Side-chain swaps in a nanobody designed against peptide deformylase

The target is peptide deformylase from an unclassified member of Candidatus Omnitrophota.

Target sequence: MSSLSIRTFPDPILRKVCTPVRRIDRSTKAFIDRLIETLYRQPGGIGIAAPQVGVCKRIAIVDLSSKEPSAQRLVLINPVILKGEGHRLFREGCMSLSDYTANVHRHEKVHVKWLGLDKQNHELSANGIEAICIQHEIDHLNGILFVDRVASLKTDVFRRRRYL

Starting nanobody, numbered sequentially along the chain: QVQLQESGGGLVQPGGSLRLSCAASGLTYTPFMASWYRQAPGKERELVATTYPALNFNQYADSVKGRFTISRDNAKNTVSLQMNSLKPEDTAVYYCNLRASRLFEIREYWGQGTQVTVSS

Every structure and binding effect described here is computed, not measured.

(1) If you make F104V in this binder, predicted binding stays about the same. In CDR3, Phe104 lies against target His87, Arg106 and His107, and its backbone hydrogen-bonds to target Arg149. Valine preserves all of this and also meets target His105, which suggests that the site does not need an aromatic ring. The starting design remains the parent, the best design so far on which each candidate is built.

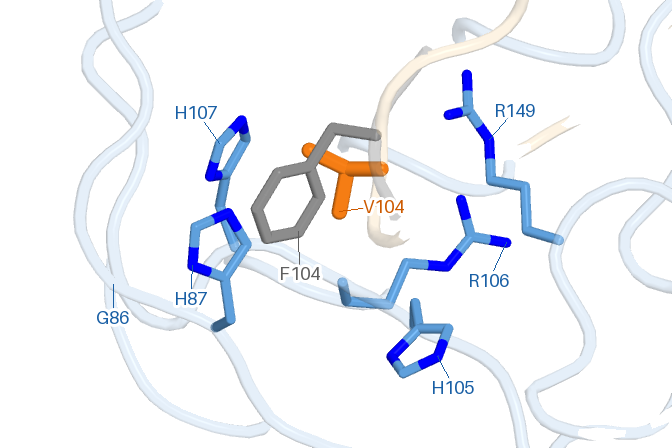
F104V beside target His87, His105, Arg106, His107 and Arg149, with the old side chain gray, the new one orange and target residues blue. Throughout, dashed lines are the polar contacts of just the one model drawn; the text follows the consensus of the predictions, so the two can differ.

(2) When you put A54W into the binder, predicted affinity falls sharply. Ala54 in CDR2 rests against target Leu153, whereas the tryptophan candidate cannot be placed reliably on the target. A large indole may not fit where a methyl group sat, although there are no new contacts to confirm this. The swap is dropped.

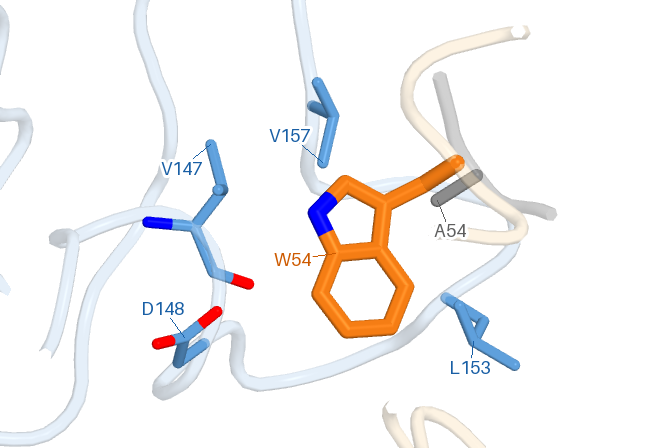
A54W with target Val147, Asp148, Leu153 and Val157.

(3) Put simply, Y52T+P53V is predicted to make the binder stick more tightly. In CDR2, Thr52 keeps the tyrosine's contact with target Phe9 but loses its hydrogen bond to target Arg15. Val53 grazes target Leu153, where proline had no steady contact.

Nearby, binder Phe32 and Ala54 leave target Leu153, Ala54 meets target Val147, binder Met33 reaches target Arg15, and binder Gln59 hydrogen-bonds to the backbone of target Pro10. Removing a bulky ring and a rigid proline may let the loop settle better, but neither swap can be credited alone. This candidate becomes the parent.

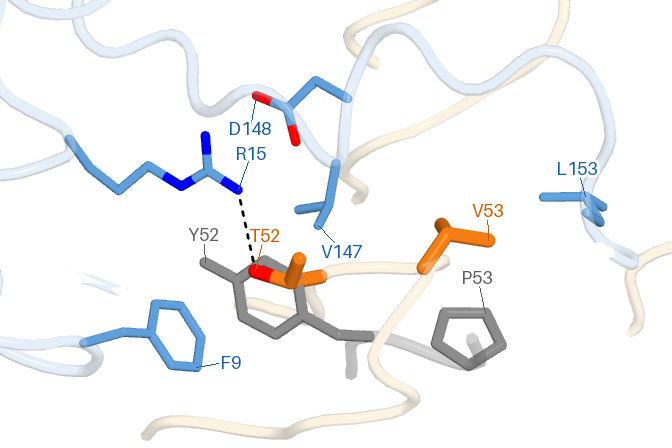
Y52T+P53V with target Phe9, Arg15, Val147 and Leu153.

(4) The prediction for R99Y+S101G is a large setback. In the parent's CDR3, Arg99 brushes target Asn142, Gly143 and Ile144, while Ser101 hydrogen-bonds to the backbone of target Asp148. Glycine lacks the hydroxyl for that bond and may loosen the loop, but the candidate has no dependable bound structure, so the cause stays open. Neither swap is kept.

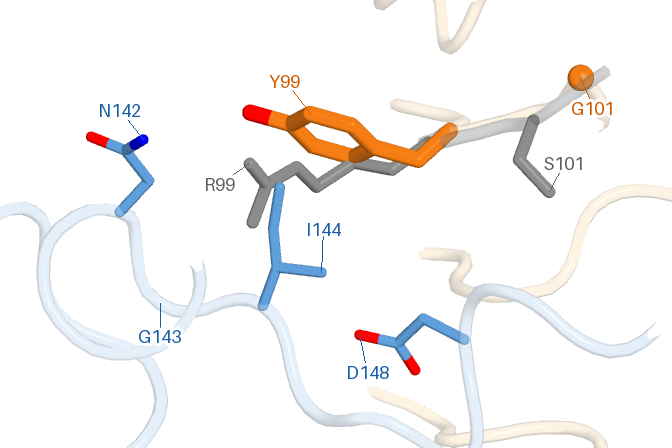
R99Y+S101G with target Asn142, Gly143, Ile144 and Asp148.

(5) With F57L+L103Y installed, the design is expected to be an inferior binder. Phe57 in CDR2 covers target Phe9 and Pro10, whereas leucine reaches only Phe9. Tyr103 in CDR3 retains the leucine's contacts with target His87 and His105. Aromatic rings stack well on proline, so losing that contact may outweigh gains elsewhere, including a hydrogen bond from binder Arg99 to the backbone of target Asn142. The parent stands.

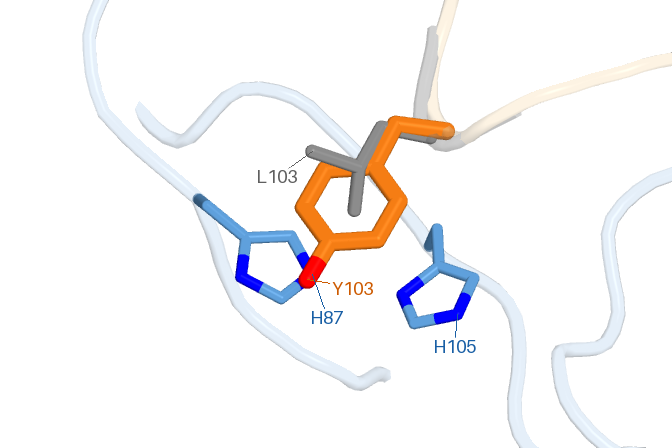
L103Y with target His87 and His105.

(6) The binder is next modified through F32R+T52F, and its computed affinity falls steeply. Phe32 in CDR1 contacts target Ile144 and Asp148. Arginine keeps Asp148, trades Ile144 for target Leu153 and hydrogen-bonds to the backbone of target Val150. Binder Phe52 loses the threonine's contact with target Phe9 and finds no steady replacement, while binder Ala54 leaves target Val147. Poorer nonpolar packing is a plausible cause, and both swaps are discarded.

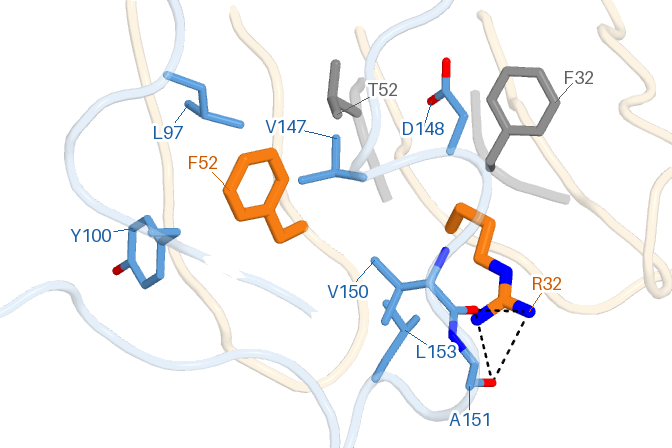
F32R+T52F with target Val147, Asp148, Val150 and Leu153.

(7) If you make F32K alone, predicted binding goes down. Like arginine, the lysine stays against target Asp148, gives up target Ile144 and bonds to the backbone of target Val150. Its neighbours rearrange: binder Met33 leaves target Arg15 and, with binder Thr50, takes over from Thr52 at target Phe9, while binder Ala54 moves from target Val147 to Leu153. In this parent, the new hydrogen bond apparently does not repay those changes. The swap is not retained.

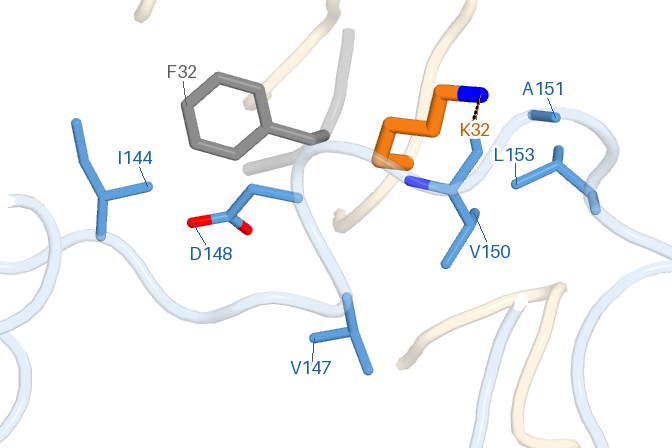
F32K with target Ile144, Asp148, Val150 and Leu153.

(8) When you put L55N+S101T into the binder, modelled affinity drops a long way. Leu55 in CDR2 occupies a hydrophobic patch formed by target Phe9, Tyr100 and Val147, which probably suits a polar amide poorly. Threonine keeps a hydroxyl at binder position 101, but its branch could disturb the bond to target Asp148. No trustworthy pose emerges to separate these possibilities, and the parent is unchanged.

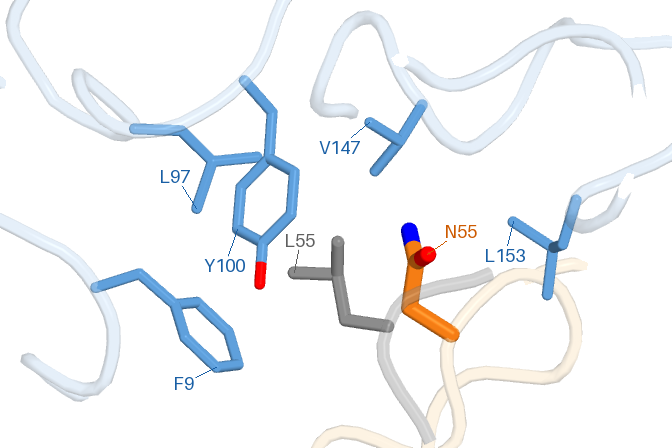
L55N with target Phe9, Leu97, Tyr100 and Val147.

(9) Put simply, P31I+F32K+F104V gives tighter predicted binding. In CDR1, Ile31 lightly touches target Leu153, where proline had no steady partner. Binder Lys32 again loses target Ile144, keeps Asp148 and bonds to the Val150 backbone, but now also lies against target Val150 and Leu153. Binder Val104 adds target His105 to the phenylalanine's contacts.

Elsewhere, binder Leu55 gains target Leu97, Gln59 gains target Phe9, and Arg99 bonds to the backbone of target Asn142. Binder Ser101 loses its bond to target Asp148, and Leu103 eases off target His105. Since F32K alone is unfavorable and F104V is neutral in the starting design, the gain may come from Ile31 or from the combination. All three swaps pass into the new parent.

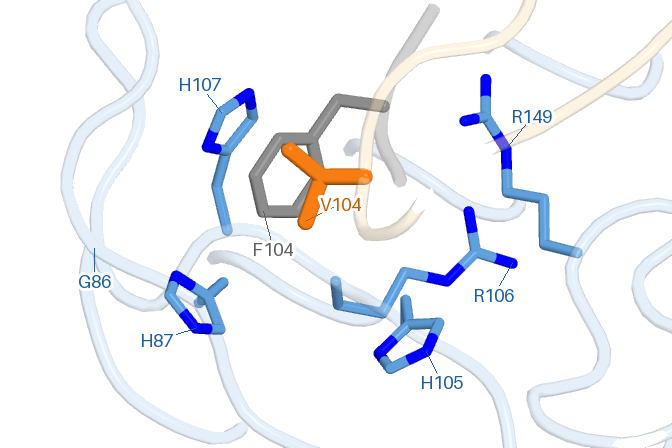
F104V with target His87, His105, Arg106, His107 and Arg149.

(10) The prediction for K32E+F57K+V104W is a severe setback. Binder Glu32 loses target Val150 and Leu153 and retains only target Asp148, whose negative charge probably repels it. Binder Lys57 keeps target Phe9 but not Pro10. Binder Trp104 preserves the backbone bond to target Arg149 yet, despite its size, loses target His105 and Arg106. Any of these losses could contribute, and none of the swaps is kept.

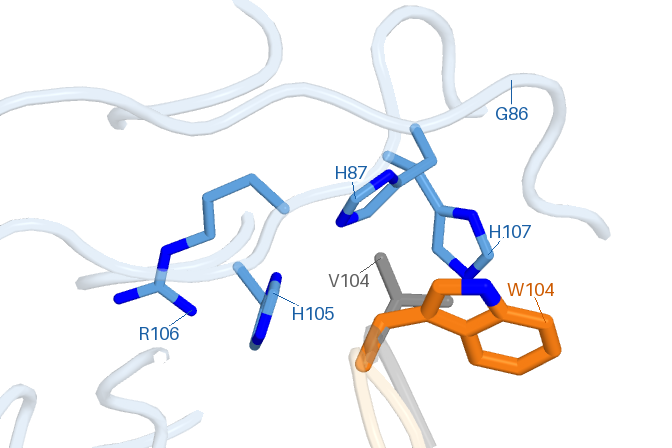
V104W with target His87, His105, Arg106 and His107.

(11) With L55D+R99M+L103F installed, the design is predicted to be a far inferior binder. Its placement is uncertain, so any explanation rests on the parent. Binder Asp55 would put a charge where leucine meets target Phe9, Leu97, Tyr100 and Val147. Binder Met99 cannot reproduce the arginine's hydrogen bonds to the backbone of target Asn142 and Gly143. Binder Leu103 only skims target His105 and has less to lose. The parent is retained.

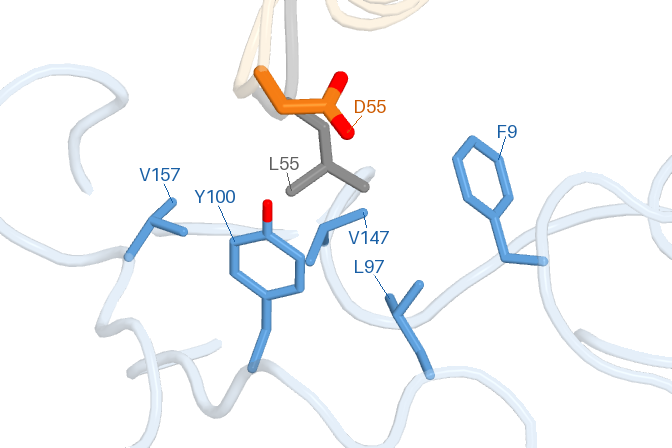
L55D, laid onto the parent's pose, with target Phe9, Leu97, Tyr100 and Val147.

(12) The binder is modified through M33Q, and its predicted affinity rises. Met33 in CDR1 lies against target Arg15, and glutamine holds that contact while adding a hydrogen bond to the same residue. Its amide offers a good acceptor for the arginine on a side chain of similar length. With no other contact changing, this bond is the likely source of the gain. The candidate becomes the parent.

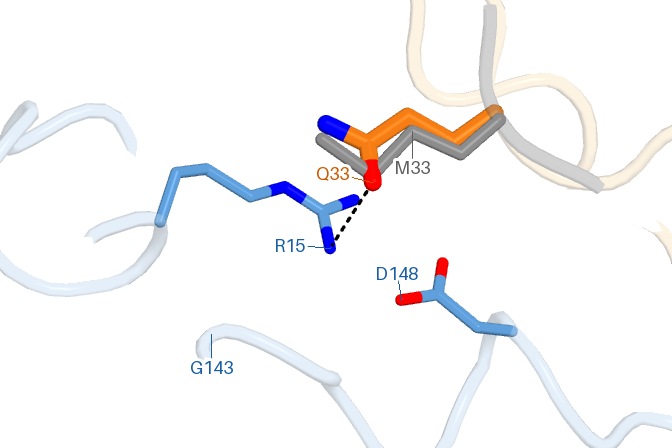
M33Q with target Arg15, Gly143 and Asp148.

(13) If you make R99W+I106E, predicted binding goes down sharply, and no reliable complex results. Tryptophan removes the positive charge of binder Arg99 from near target Arg15, but also removes the group that bonds to target Asn142 and Gly143. Ile106 in CDR3 sits against target Ile144 and Arg149. Glutamate could in principle pair with that arginine, but is probably a poor partner for Ile144. Both swaps are dropped.

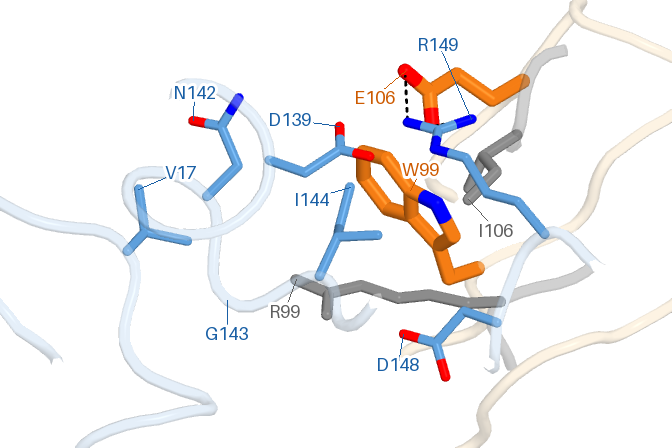
R99W+I106E with target Asn142, Gly143, Ile144 and Arg149.

(14) When you put Q33L+L55I+S101G into the binder, computed affinity falls. Binder Leu33 still touches target Arg15 but cannot hydrogen-bond to it, consistent with the advantage of glutamine over methionine. Binder Ile55 keeps target Phe9 and Tyr100 but misses Val147, and binder Gly101 gives up a faint contact with target Asp148. Binder Lys32 and Thr52 also lose some packing. The cost cannot be assigned to one swap, and the parent stands.

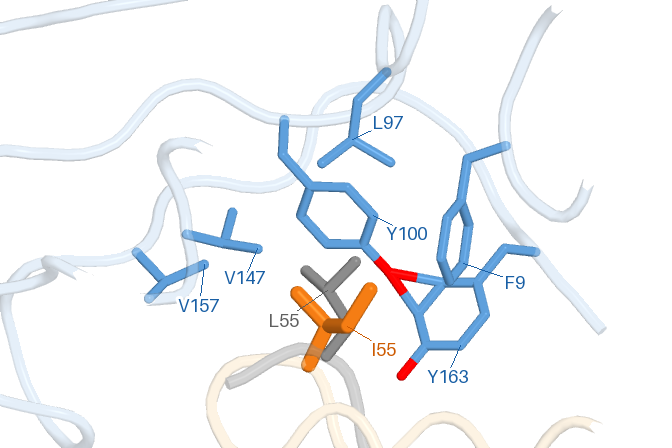
L55I with target Phe9, Leu97, Tyr100 and Val147.

(15) Put simply, V53L+F57Y+S101D is expected to make the binder stick much less tightly. In the parent, Val53 contacts target Leu153, Phe57 covers target Phe9 and Pro10, and Ser101 lies just within reach of target Asp148. Aspartate there could be repelled, and the larger CDR2 side chains could crowd their partners, but the modelled complex is too uncertain to tell. The swaps are discarded.

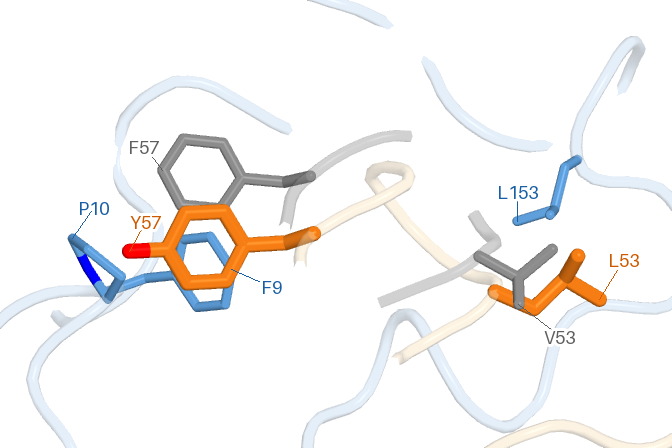
V53L+F57Y with target Phe9, Pro10 and Leu153.

(16) The prediction for R99L+L103Y is a setback. Binder Leu99 contacts target Asp148 and removes the like charge near target Arg15, but forfeits the bonds to the backbone of target Asn142 and Gly143. Binder Tyr103 settles against target His105, which leucine only grazes. Binder Gln33 also loses its bond to target Arg15, and Thr52 leaves target Phe9. The lost hydrogen bonds plausibly outweigh the gains, and neither swap is kept.

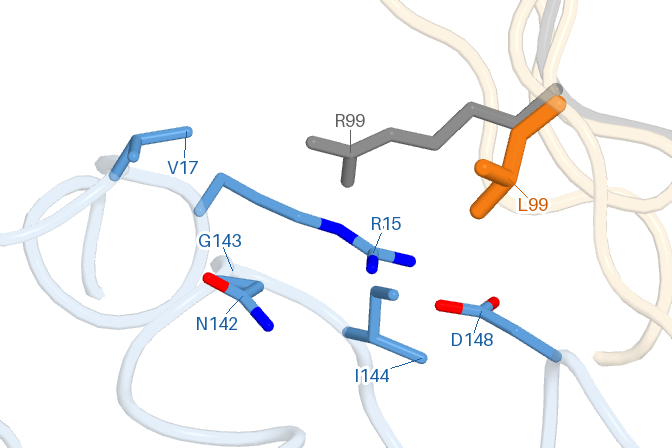
R99L with target Arg15, Asn142, Gly143 and Asp148.

The best design overall is candidate 12, which carries P31I+F32K+M33Q+Y52T+P53V+F104V. It is predicted to bind far better than the starting nanobody, and its interface is modelled with confidence.

Final sequence: QVQLQESGGGLVQPGGSLRLSCAASGLTYTIKQASWYRQAPGKERELVATTTVALNFNQYADSVKGRFTISRDNAKNTVSLQMNSLKPEDTAVYYCNLRASRLVEIREYWGQGTQVTVSS

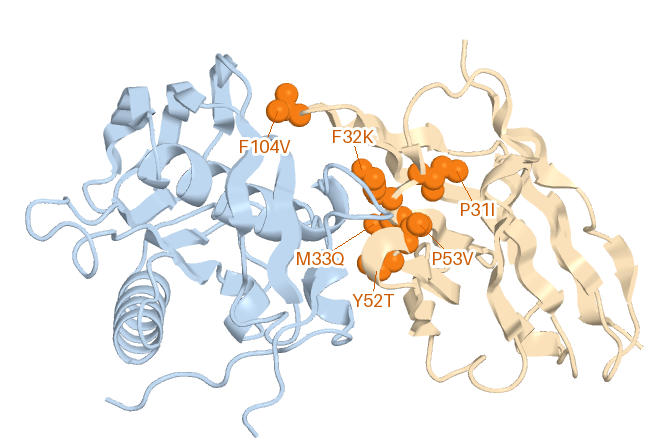
The final complex, with the target pale blue, the binder pale orange and side chains that differ from the start as orange spheres.

Against this target, the predictions favor nonpolar CDR2 side chains of well-matched size: Leu55 on target Phe9, Tyr100 and Val147, Phe57 across target Phe9 and Pro10, a small Ala54 at target Val147, and Val53 at target Leu153. In CDR3, valine suffices at position 104 beside the target's histidines, with its backbone bonded to target Arg149, while Ile106 covers target Ile144 and Arg149.

Around these contacts, they favor hydrogen-bonding side chains. Binder Gln33, the only gain isolated by a single swap, joins Thr52 in bonding to target Arg15. Binder Gln59 and Arg99 bond to the target backbone, at Pro10 and at Asn142 and Gly143 respectively. Binder Lys32 does so at target Val150, but is favored only alongside Ile31 and Val104.

The predictions disfavor tryptophan at binder position 54. On the less direct evidence of combined swaps, they also disfavor polar residues at binder position 55, acidic residues at 32, 101 or 106, and replacement of Phe57 or Arg99.